Biochemist: What are the starting sequences?

Structural biologist: The target is a four helix bundle protein from Planctomycetota, possibly a single domain of it: MGRIKGDLRERSFQFAVAIVKLVDGFPHGTKGWTIGKQVLRSGTAVGANIFEADHSMTDADFAHECSIARKEASETQYWLQLCCETGLASSDCTSTLIDEASELTRILGAIVRTTQEYIARKNE

The starting binder is a nanobody, numbered sequentially along its chain: QVQLVESGGGLVQAGGSLRLSCTASGYTSSLDMIAWYRQAPGKERELVAAIILEYAIRYADSVKGRFTISRDNTKNTVSLQMDSLKPEDTAVYYCNALKSVRGTDEKLDFWGQGTQVTVSS

Biochemist: Where do they meet?

Structural biologist: The nanobody's CDR2 pairs with the backbone of target loop residues R3 and K5 and covers a helical surface that includes F62, I111 and Y118. CDR3 reaches target E117 and R121. All structures and binding effects here are computed, not measured.

Biochemist: What does L98→F in the binder's CDR3 do?

Structural biologist: It is predicted to be neutral. Leucine rests against target R121. Phenylalanine keeps that contact and reaches target E117, which also gains a salt bridge with binder K107. These additions bring no clear advantage, so leucine stays.

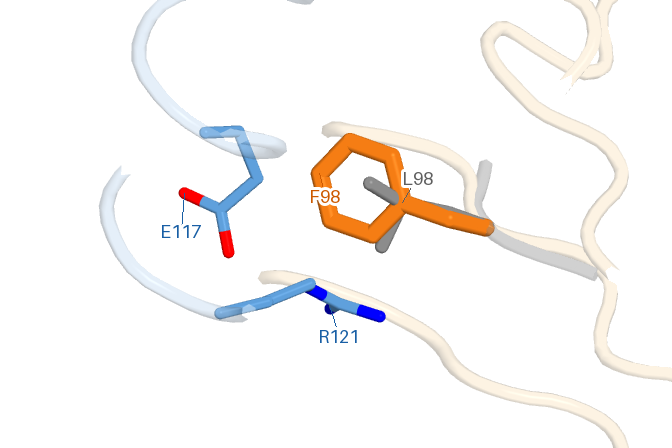
L98→F beside target E117 and R121, with the old side chain gray, the new one orange and target residues blue. Dashes in these pictures mark polar contacts in a single prediction; only those that persist from model to model count as bonds in the text.

Biochemist: And L98→S?

Structural biologist: Predicted binding is far weaker. Where leucine lay against target R121, the serine variant has no reliable placement. A small polar group may cover too little of the arginine's long side chain.

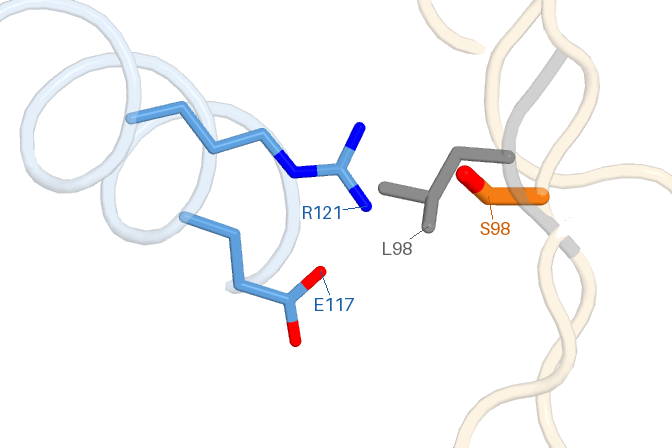
L98→S with target E117 and R121.

Biochemist: What about D32→L in CDR1?

Structural biologist: The predicted effect is strongly negative. Aspartate only grazes target T114, yet with leucine the binding arrangement becomes uncertain. That faint contact doesn't explain the loss.

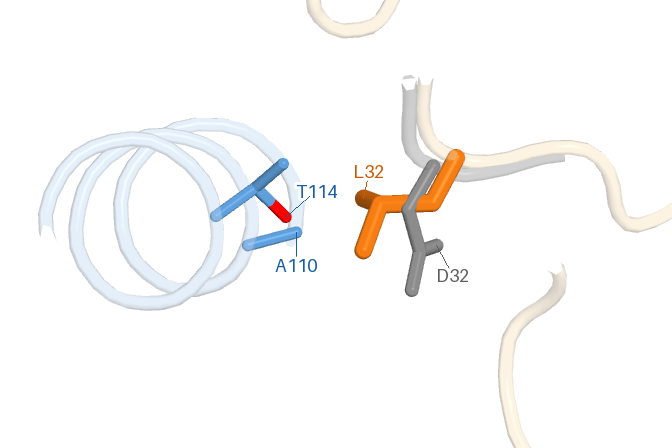
D32→L, laid onto the earlier design's pose, near target A110 and T114.

Biochemist: How does L98→P fare?

Structural biologist: It is predicted to be highly deleterious, and the model cannot settle on a complex. Proline removes the leucine that meets target R121 and restricts the backbone, which could distort CDR3.

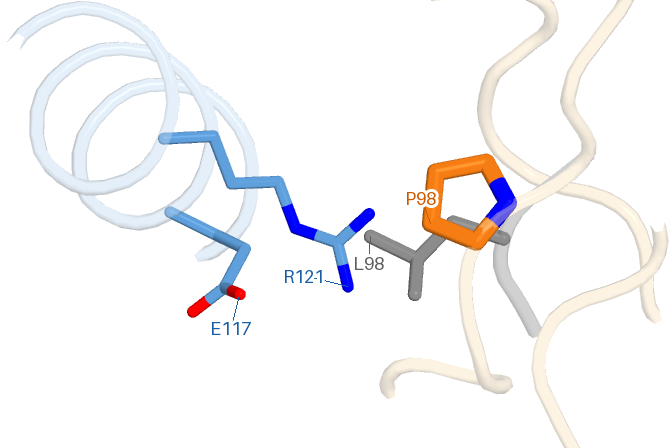
L98→P, superimposed on the earlier design's pose, with target E117 and R121.

Biochemist: And N96→H, also in CDR3?

Structural biologist: That variant is much less likely to bind, by the model. Asparagine hardly reaches target R121, and histidine leaves no dependable pose. The ring might crowd its surroundings, but the contacts don't establish a cause.

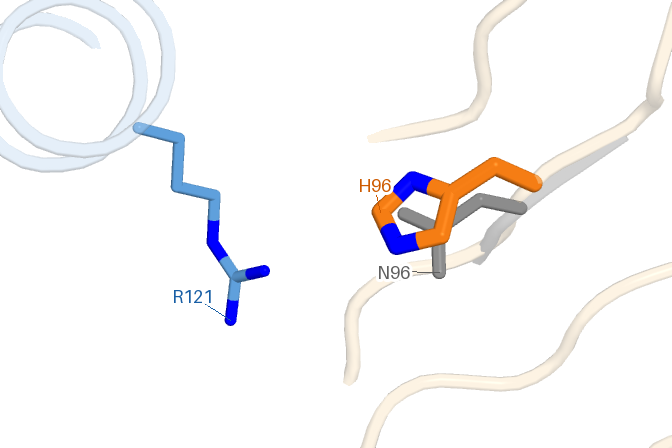
N96→H near target R121.

Biochemist: What happens with L98→K?

Structural biologist: The predicted effect is large and negative, with no trustworthy placement. Lysine would put a positive charge where leucine meets the positive target R121, so repulsion may add to the loss of nonpolar contact.

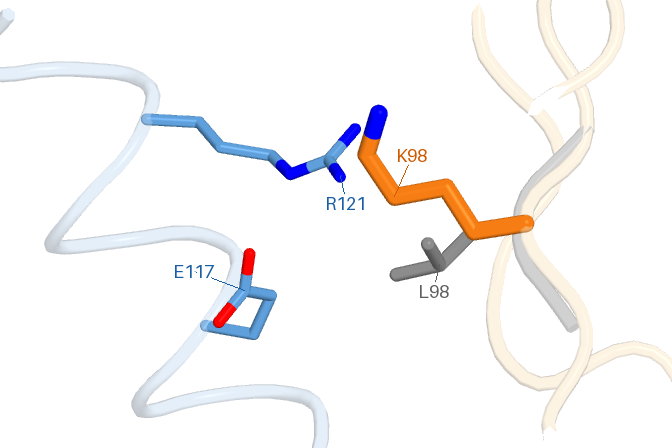
L98→K, overlaid on the earlier design's pose, with target E117 and R121.

Biochemist: What about A50→Q in CDR2?

Structural biologist: Predicted binding is much weaker. Alanine's methyl group sits against target Y118, whereas the glutamine variant cannot be positioned with confidence. There is probably too little room for a longer side chain.

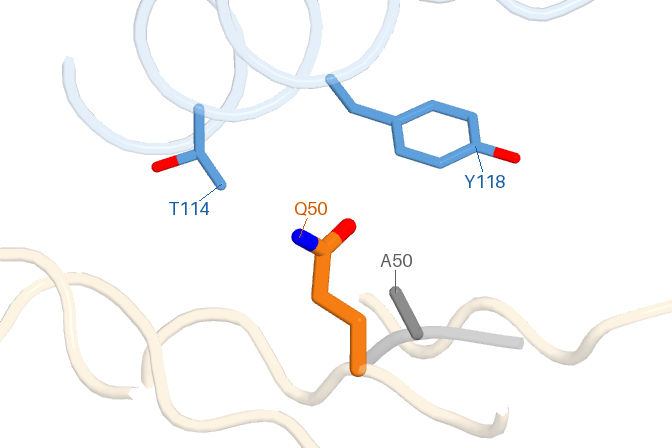
A50→Q with target T114 and Y118.

Biochemist: And Y55→D in the same loop?

Structural biologist: It is predicted to be severely deleterious. Tyrosine lies against target L8, I107 and I111, while its backbone hydrogen-bonds to that of target K5. Aspartate yields no convincing complex, plausibly because a short charged group suits this hydrophobic patch poorly.

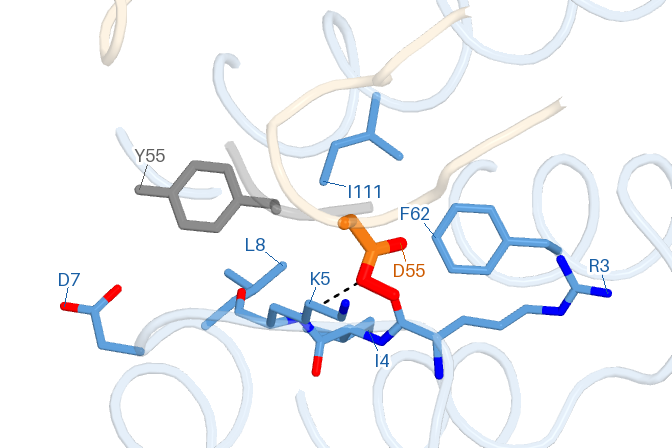
Y55→D among target residues including K5, L8 and I111.

Biochemist: What does I57→V in CDR2 do?

Structural biologist: The predicted effect is positive, and this variant replaces the starting design as the running best. Valine is one carbon smaller but keeps both the backbone hydrogen bond with target R3 and the contact with target K5. Those unchanged contacts leave the gain unexplained.

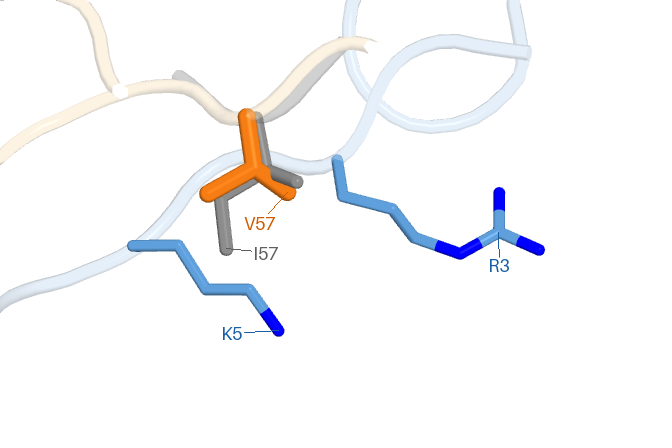
I57→V beside target R3 and K5.

Biochemist: From there, what about V57→E?

Structural biologist: Predicted binding is about the same, so valine stays. Glutamate preserves valine's contacts and adds a salt bridge with target K5. The cost of drawing those charges away from water may offset their attraction.

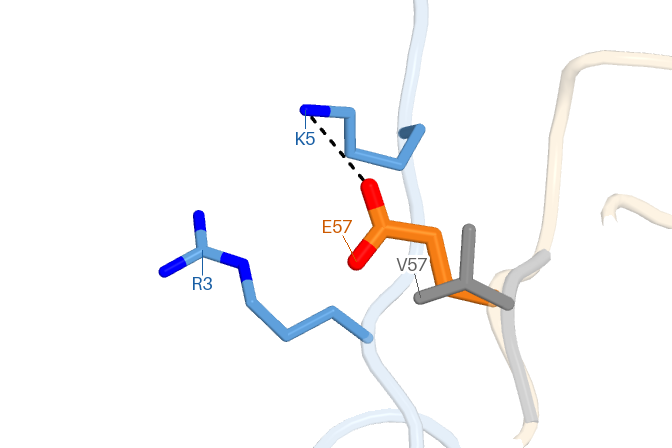
V57→E beside target R3 and K5.

Biochemist: And K107→R in CDR3?

Structural biologist: The change is predicted to be neutral and is not carried forward. Lysine touches target E117, while arginine hydrogen-bonds to target T114 and lies against target R113. The new bond may be balanced by bringing two positive charges together.

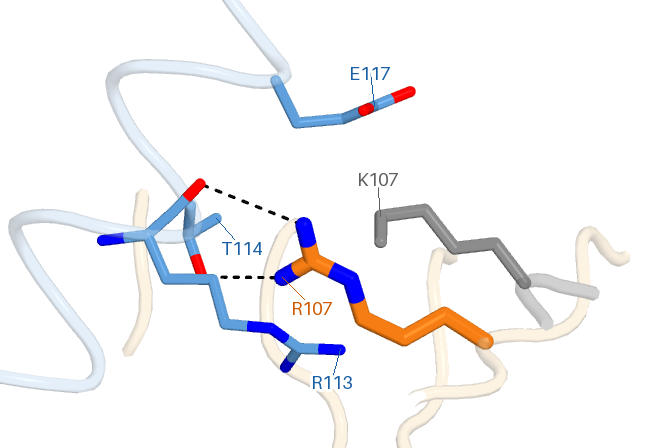
K107→R with target R113, T114 and E117.

Biochemist: How does L98→E compare with the running best?

Structural biologist: It is far less likely to bind, by the model. Glutamate gives up leucine's contact with target R121 and sits near the similarly charged target E117. Elsewhere, binder Y37 gains a hydrogen bond to target R121, and binder I52 reaches target A110 and I111. However, binder M33 and A50 lose target Y118, and binder L47 loses target R121. Considering every change here, position 98 seems to need a sizeable nonpolar side chain.

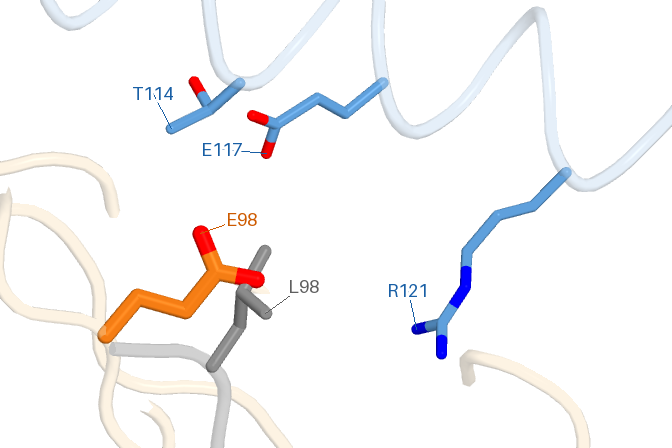
L98→E with target T114, E117 and R121.

Biochemist: What about V57→T?

Structural biologist: The predicted effect is neutral, and valine remains. Threonine has a similar shape and still touches target K5, though the backbone hydrogen bond with target R3 is gone. The position appears to tolerate polar side chains.

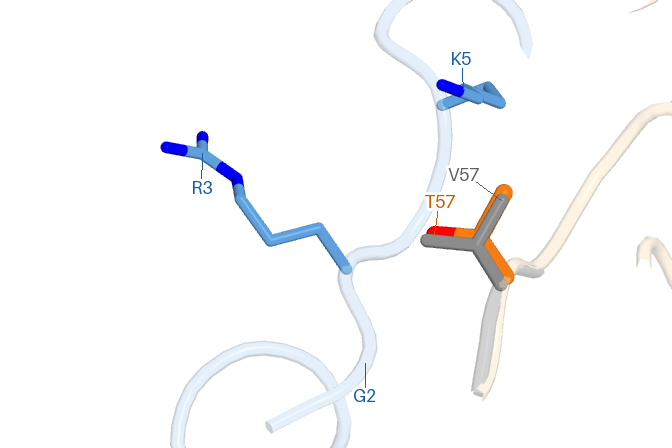
V57→T near target G2, R3 and K5.

Biochemist: And R58→N in CDR2?

Structural biologist: It is predicted to be beneficial and joins V57 in the running best. Arginine forms a salt bridge with target D59, hydrogen-bonds to the backbone of target M1, and touches target F62 and Y118. Asparagine keeps only Y118 and adds a hydrogen bond to target R3, while binder L53 loses target I111. Perhaps a bulky charged group costs more here than its salt bridge returns, though the contacts alone don't account for the gain.

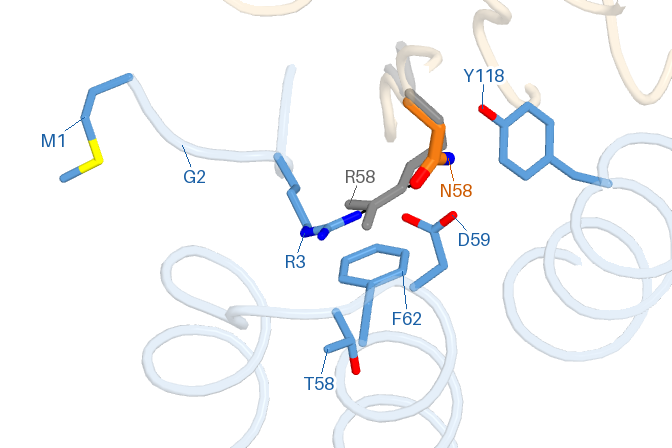
R58→N among target residues including M1, R3, D59, F62 and Y118.

Biochemist: What does N58→M do?

Structural biologist: Predicted binding is stronger, making this the running best. Methionine gives up the hydrogen bond to target R3 but touches both target F62 and Y118, and binder L53 regains target I111. A flexible nonpolar chain probably suits those aromatic rings better than either asparagine or arginine.

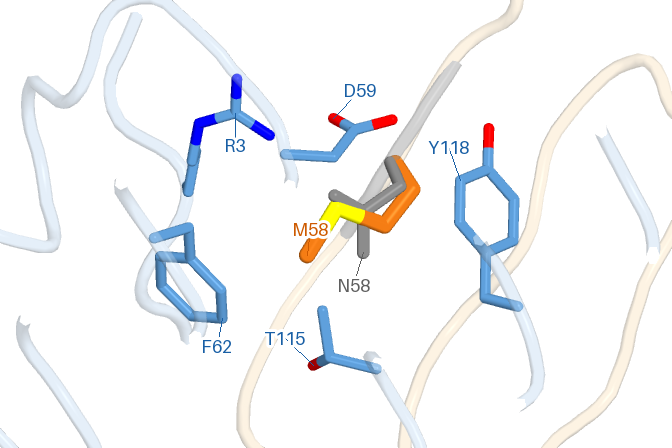
N58→M with target residues including R3, F62 and Y118.

Biochemist: And A50→M?

Structural biologist: The predicted effect is strongly negative, so alanine stays. Methionine still touches target Y118, but the surrounding contacts shift. Binder M33, L47 and I52 lose target Y118, K122 and T115, respectively. Binder I52 and L53 gain target I111 and I107, and binder Y55 hydrogen-bonds to target R11. As with glutamine, the added bulk seems to disrupt a close fit.

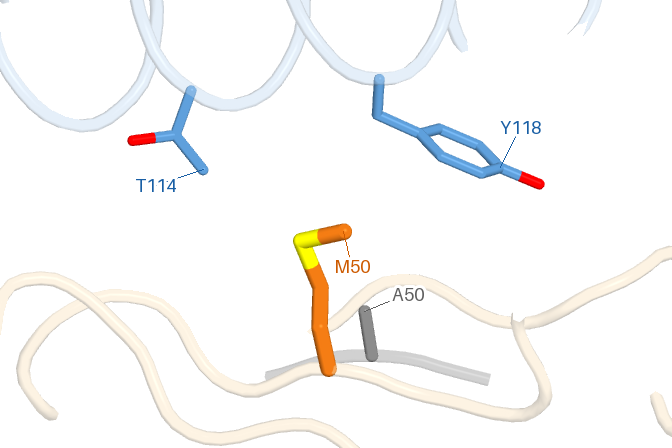
A50→M with target T114 and Y118.

Biochemist: Which design is best overall?

Structural biologist: The one carrying I57→V and R58→M, the latter reached through asparagine: QVQLVESGGGLVQAGGSLRLSCTASGYTSSLDMIAWYRQAPGKERELVAAIILEYAVMYADSVKGRFTISRDNTKNTVSLQMDSLKPEDTAVYYCNALKSVRGTDEKLDFWGQGTQVTVSS

Its predicted binding is far stronger than the starting design's, and its interface is modelled with confidence.

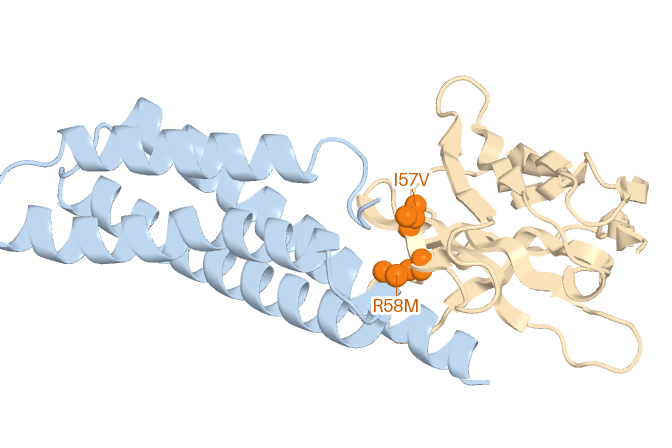
The whole final complex, with the target pale blue, the binder pale orange and side chains that differ from the start as orange spheres.

Biochemist: So what does this target want from a binder?

Structural biologist: The predictions favor a closely fitting, largely nonpolar CDR2. That means a small A50 against target Y118, an aromatic Y55 on target L8, I107 and I111, and a flexible hydrophobic M58 against target F62 and Y118. Binder positions 55 and 57 also pair with the target loop's backbone. At 57, valine is preferred to isoleucine, with glutamate and threonine doing about as well as valine.

In CDR3, they favor leucine or phenylalanine at 98 against target R121, which also forms a salt bridge with binder D109. Position 107 accepts lysine or arginine.

On the binder, the predictions argue against bulk at 50, aspartate at 55, and serine, proline or either charge at 98. They also favor keeping D32 and N96, even though both make little contact with the target.